The target is a DksA C4-type domain-containing protein from Streptomyces, possibly a single domain of it.

Target sequence: MNDLPPDLPRLTVLETYLDLQLRAVRRSIAELQHPPVSPAAEAWTLERIRTDPQRPLGRLHRSTCHLSSGPTLNRMEARLALREPGIEPCTGCLPEEGLRE

Starting nanobody (VHH) binder, numbered sequentially along the chain: QVQLVESGGGLVQAGGSLRLSCAASGRTVSTLSIGWFRQAQGKEREFVATIISIGGITYYTNSVKGRFTISRDDATNTVYLQMNSLKPEDTAIYYCAATEIRSFVWSLFPDAYDYWGQGTQVTVSS

Predicted starting complex, target first:
């Protein structure tokens, strides 16, 4: 596993590729462990990470995520939540992939 | 300062309806985001519904969607929670709360709210 390119541009391209592949694998694992429900049952949750009112931080999850907690959101509400400063998508369940048009 | 007074709680059979009222004073409800929260015995306070000051956009927790409706009457400075098709698991003390925060995201959490009512008991019998 030390056949990596020695230069930053090729390493960056490789990083992007591997990240995309890892996201696809995680999605497949999640689907096998928690099969998707009907579209009417699609749900996300909003986790509060930091309660400091000057620097609030929250994380969006799919409702099937093992780290999922907090209020449940539908698709439109989840899209709006991701536009909010201080909200970040969970890196494990990739909630933003379910929100693309 | 904002004062909130809840009313409309009571005992009702499963399948029944109640309308909770949250009368506000001190500020116009159109300038505030108003949320309803509930706390069942032995549980933490949980979000039920909110109406956001900007545009009057509403959000509901999943277990009440399609059954509960939050609304605002600017003429009477009151927010309502219409609760239909009530279930025993809806039994709780219901609180209204107010915040100047205009983002629906943060309005889902009780720590965002500066002003709280006294609560009104809702009991749903089977």
């Amino acid at each position: 596993m030390n056949d990596l390119p020695p230069d930053l541009p090729r390493l960056t391209v490789l990083e992007t590729y591997l990240d995309l592949q890892l996201r696809a694998v995680r999605r497949s694992i999640a689907e096998l462990q928690h099969p998707p429900v009907s579209p009417a049952a699609e749900a996300w949750t909003l986790e509060r990470i930091r309660t400091d009112p000057q620097r609030p931080l929250g994380r969006l999850h799919r409702s099937t995520c093992h780290l999922s907690s907090g209020p449940t959101l539908n698709r439109m509400e989840a899209r709006l939540a991701l536009r909010e400063p201080g909200i970040e998508p969970c890196t494990g369940c990739l909630p933003e992939e379910g929100l693309r048009e | 300062q904002v004062q909130l007074v809840e009313s409309g709680g009571g005992l009702v059979q499963a399948g029944g309806s109640l309308r909770l009222s949250c009368a506000a004073s001190g500020r116009t409800v159109s300038t505030l985001s108003i949320g309803w929260f509930r706390q069942a015995q032995g549980k933490e306070r949980e979000f039920v519904a909110t109406i956001i000051s900007i545009g009057g956009i509403t959000y509901y927790t999943n277990s009440v969607k399609g059954r509960f409706t939050i609304s605002r009457d600017d003429a009477t400075n009151t927010v309502y929670l219409q609760m239909n098709s009530l279930k025993p698991e809806d039994t709780a003390i219901y609180y209204c709360a107010a915040t100047e925060i205009r983002s629906f995201v943060w309005s889902l959490f009780p720590d965002a709210y500066d002003y709280w009512g006294q609560g009104t008991q809702v009991t749903v019998s089977s």

All structures and effects described here are computational predictions, and none has been measured experimentally.

The first design carries S103Y in the binder's CDR3, where the serine hydrogen-bonds to target E84. The substitution is expected to reduce affinity sharply. No reliable binding mode emerges, possibly because the bulky ring cannot fit where the small serine meets E84. The starting sequence remains the baseline.

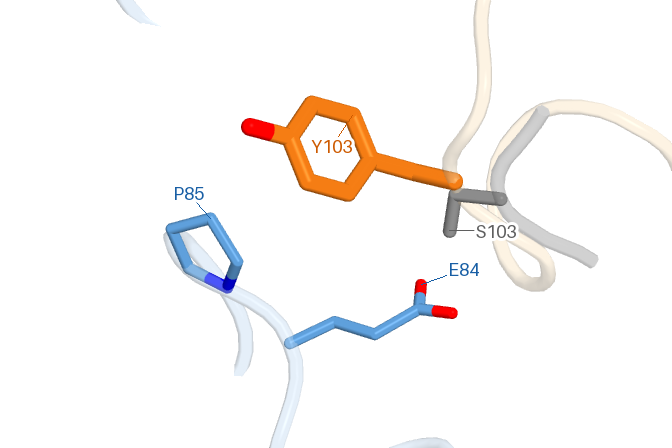
S103Y near target E84 and P85, with the old side chain gray, the new one orange and target residues blue, as in all close-ups. These views use one predicted model apiece and draw its polar contacts as dashes; the text follows the consensus of the predictions, so the two can differ.

W106F alters a CDR3 tryptophan that lies against target R48, P56, L57, G58, E84, G86 and I87 and hydrogen-bonds to E84. A large reduction in affinity is expected, and the binder cannot be placed with confidence. Phenylalanine is aromatic but smaller and lacks the indole NH, so it probably sacrifices both coverage and the hydrogen bond.

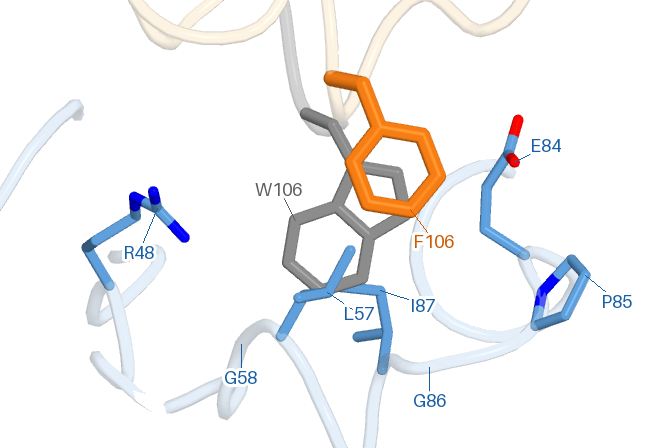
W106F with target R48, L57, G58 and E84 to I87.

I52S/I101T replaces isoleucines in CDR2 and CDR3, neither in steady contact with the target. Predicted affinity is essentially unchanged. The polar replacements also stay clear of the target, which likely explains the indifference, and the pair is not kept.

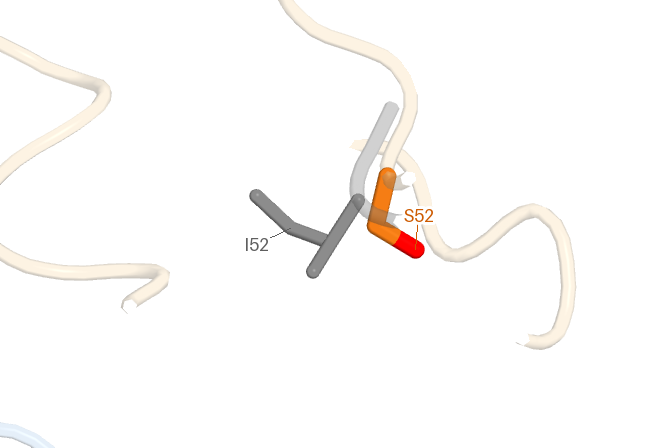
I52S, with no target residue near enough to draw.

In A112L, the original CDR3 alanine has no stable contact with the target. This design is expected to enhance affinity and becomes the baseline. The leucine reaches target R48 and P53 as the pose shifts, while binder W106 loses touch with R48 and binder D111 with target T51. Nonpolar packing against the proline ring and the arginine's aliphatic stem plausibly outweighs those losses.

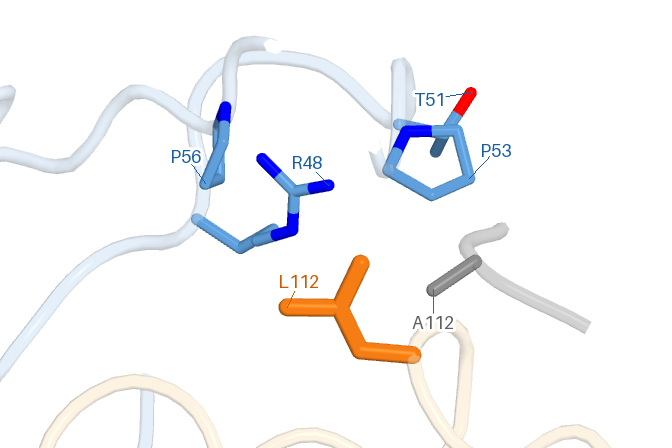
A112L with target R48, T51, P53 and P56.

L112E exchanges that leucine, which rests on target R48 and P53, for an acidic residue. The expected result is reduced affinity, so leucine stays. The glutamate forms a salt bridge with R48, but binder D111 loses its own, and binder W106 leaves target G58. The design appears to trade one ion pair for another while giving up the leucine's packing.

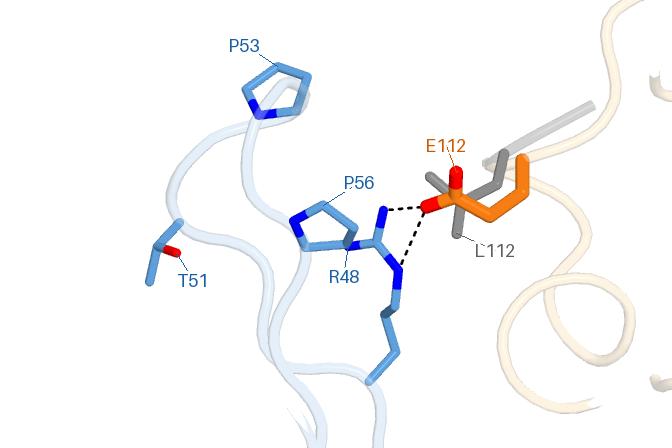
L112E with target R48, T51, P53 and P56.

Y59K changes a CDR2 tyrosine that only grazes target E77 and L80. Affinity is expected to remain about the same. The lysine lies along E77, forms a salt bridge with it and hydrogen-bonds to the backbone of target T72. However, binder framework residue K65 loses its bridge to E77, which may cancel the benefit. The baseline retains tyrosine.

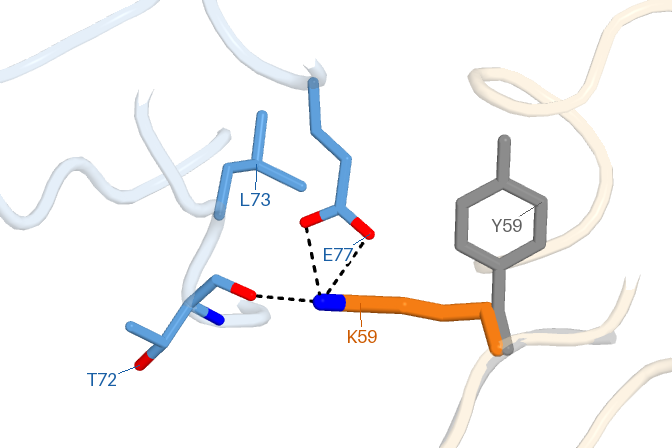
Y59K with target T72, L73 and E77, the old binder overlaid on the new pose.

W106L puts an aliphatic side chain in place of the tryptophan, which in this baseline covers target P56, L57, G58, E84, G86 and I87 and hydrogen-bonds to E84. It is expected to reduce affinity greatly and is dropped. Modelling yields no dependable complex, suggesting that hydrophobicity alone cannot replace the broad indole and its hydrogen-bond donor.

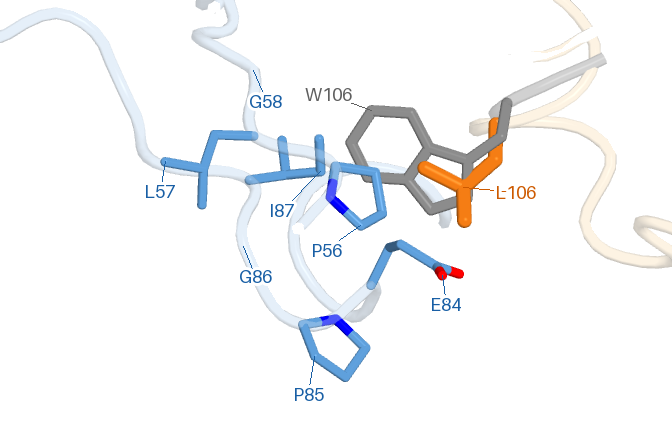
W106L with target P56 to G58 and E84 to I87.

The CDR2 threonine replaced in T58I has no persistent target contact. No appreciable change in affinity is predicted. Isoleucine likewise finds no partner, and although neighboring binder Y59 gains a hydrogen bond to the backbone of target T72, the baseline stands.

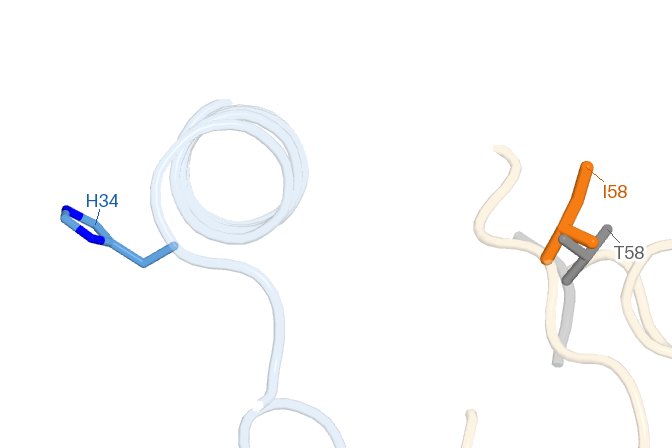
T58I with target H34.

I57T/F104M combines a CDR2 position lacking steady contacts with a CDR3 phenylalanine that sits on E77 and L80 of a target helix. Together they are expected to reduce affinity, and neither is kept. T57 stays out of contact and M104 touches the same residues as before, so the contacts do not explain the loss. A flexible methionine may fit the helix less well than a flat ring, but the substitutions are not separated.

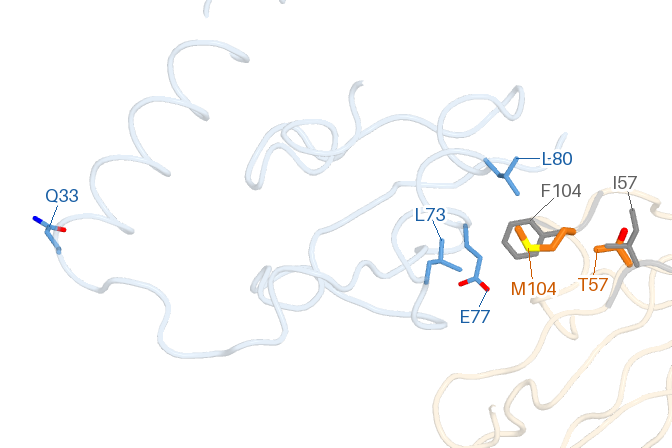
I57T/F104M with target Q33, L73, E77 and L80.

V105A/L108I alters CDR3 at a valine nestled among target L46, A81, E84 and I87 and a leucine touching target P71. Expected affinity falls steeply, and the pair is discarded. A105 reaches only A81, while I108 keeps P71 and adds L46. Binder W106 loses its packing and hydrogen bond with E84, and binder F104 leaves target L80, although binder Y59 and S103 gain contact with L80 and E84, respectively. An underfilled site at 105 is a plausible cause, but L108I may contribute.

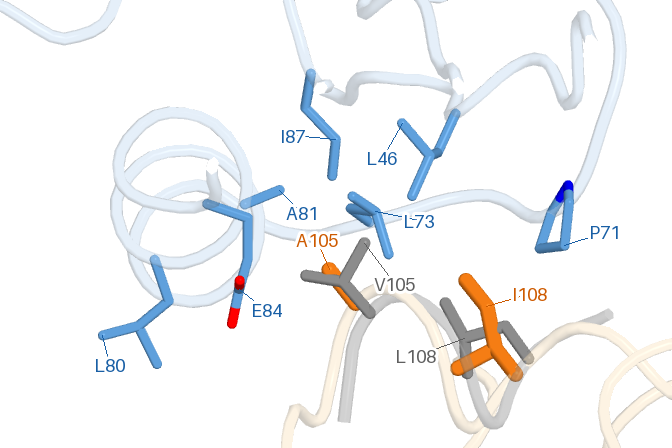
V105A/L108I with target L46, P71, L73, L80, A81, E84 and I87.

V105P changes only the valine that contacts target L46, A81, E84 and I87. Enhanced affinity is expected, and the proline joins L112 in the baseline. It preserves the valine's contacts. Elsewhere, binder R102 now hydrogen-bonds to the backbone of target P53 and leans on P56, binder F104 reaches A81, and binder S103 loses its hydrogen bond to E84. Proline may fill the site while stiffening CDR3 in a favorable shape.

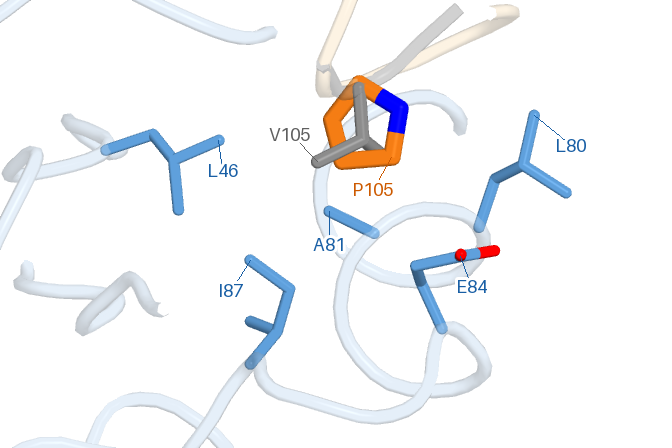
V105P with target L46, L80, A81, E84 and I87.

W106L is next made beside this proline, where the tryptophan contacts target P56, L57, E84, G86 and I87 and hydrogen-bonds to E84. The design is expected to reduce affinity severely, so tryptophan is retained. Leucine touches only L57 and E84 and makes no hydrogen bond. Binder S103 regains its bond to E84, but binder R102 loses P53 and P56, and F104 loses A81. The indole thus seems to support neighboring contacts as well as its own.

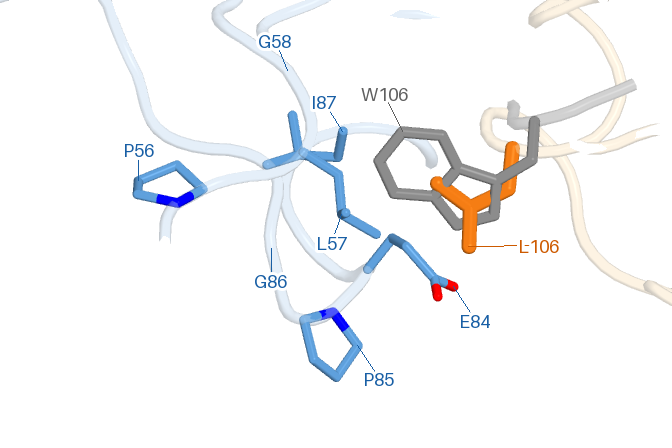
W106L with target P56 to G58 and E84 to I87.

F104R/D111T replaces the CDR3 phenylalanine, now against target L73, E77, L80 and A81, and the CDR3 aspartate paired with target R48. Affinity is expected to be much lower, leaving the baseline as it is. The model settles on no credible pose. Placing a charge on a largely nonpolar patch and removing a salt bridge could each be costly, and their shares cannot be assigned.

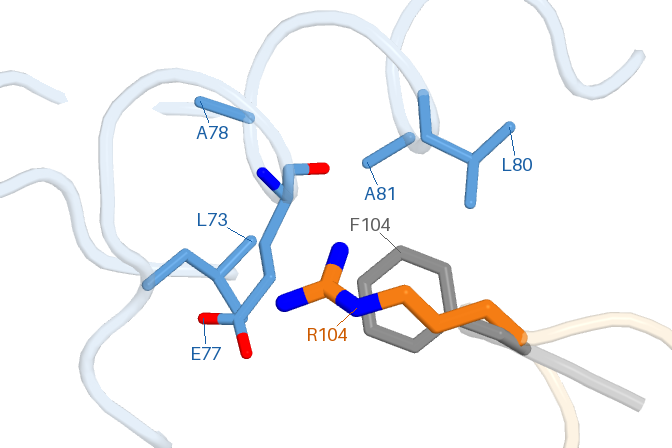
F104R with target L73, E77, A78, L80 and A81, the variant overlaid on the earlier pose.

Y59K/I101T changes the CDR2 tyrosine, here resting on target E77, and a CDR3 isoleucine without steady contacts. The pair is expected to enhance affinity, and both enter the baseline. K59 again packs and forms a salt bridge with E77, displacing binder K65 as its partner, and hydrogen-bonds to the backbone of target T72. T101 makes no lasting contact. Each substitution appeared earlier in a neutral design, so the gain may depend on their combination or on P105, and neither can be credited alone.

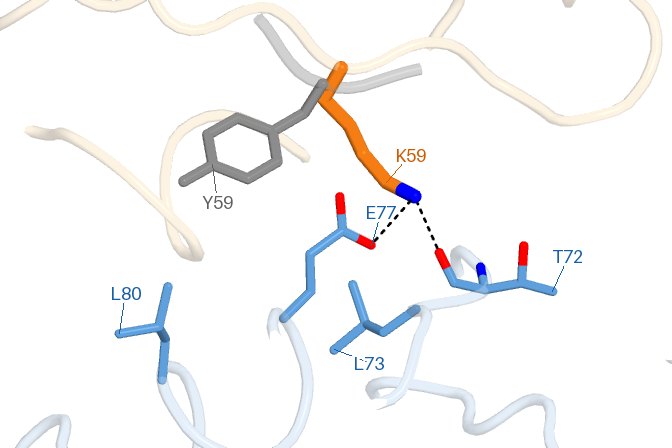
Y59K with target T72, L73, E77 and L80.

L112A restores the starting alanine where the leucine now lies against target R48 and P56. This reversion is expected to reduce affinity and is not adopted. Alanine loses those contacts and binder D111 leaves target R50, although binder N62 picks up target T72 and binder W106 returns to R48. The result supports the inference that position 112 benefits from nonpolar reach.

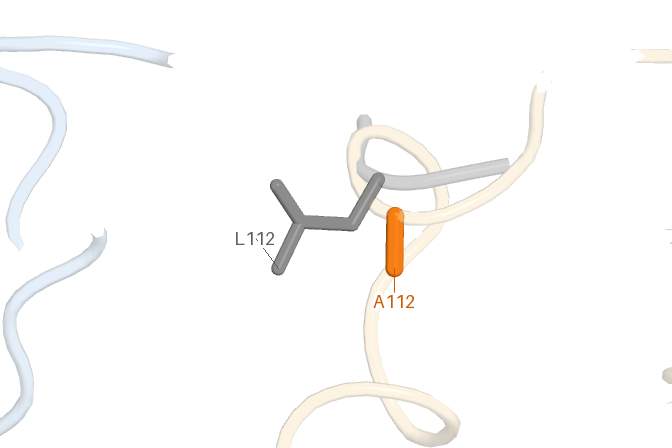
L112A with the old binder overlaid on the new pose and no target residue near enough to draw.

L108R introduces a charge at the CDR3 leucine that touches target P71. A major drop in affinity is expected, and leucine is kept. The complex is too uncertain to assign contacts, but a long, charged side chain probably suits this nonpolar spot poorly.

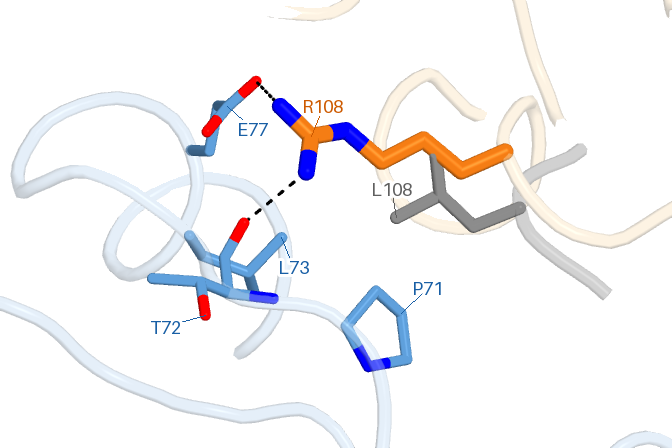
L108R with target P71, T72, L73 and E77.

The best design overall is Y59K/I101T/V105P/A112L. It is expected to enhance affinity greatly over the starting nanobody, and its modelled interface is moderately confident.

Final sequence: QVQLVESGGGLVQAGGSLRLSCAASGRTVSTLSIGWFRQAQGKEREFVATIISIGGITKYTNSVKGRFTISRDDATNTVYLQMNSLKPEDTAIYYCAATETRSFPWSLFPDLYDYWGQGTQVTVSS

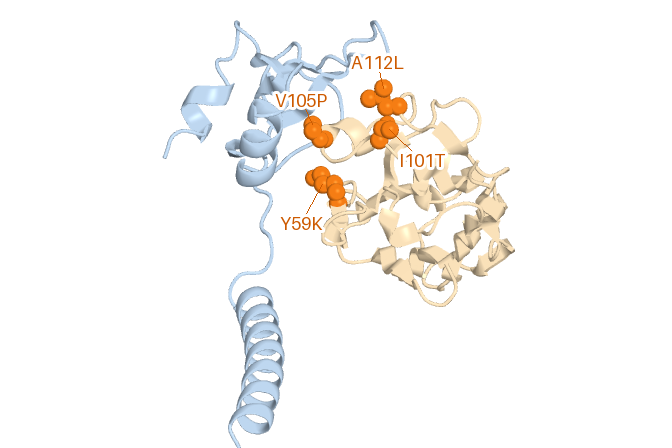
The final complex, with the target pale blue, the binder pale orange and side chains that differ from the start as orange spheres.

For this target, the predictions favor an interface carried mainly by nonpolar CDR3 side chains. Binder position 106 calls for tryptophan, which spans target P56 to G58, G86 and I87 and hydrogen-bonds to E84. Proline is preferred at 105, among target L46, A81, E84 and I87, and leucine at 112, against target R48 and P56. The favored design also keeps binder F104 on target L73, E77 and L80, and binder L108 and F109 on target P71, although F109 was never varied. Its polar links join binder D111 to target R48, binder R102 to the P53 backbone, and binder K59 to E77 and the T72 backbone, with the lysine's predicted gain seen only alongside T101 and P105.

The predictions argue against smaller residues at binder position 106, tyrosine at 103, arginine at 108, and alanine or glutamate at 112. Less directly, from paired substitutions, they also discourage shrinking 105 to alanine or replacing F104 or D111. An added salt bridge seems to offer little when it merely displaces an existing one.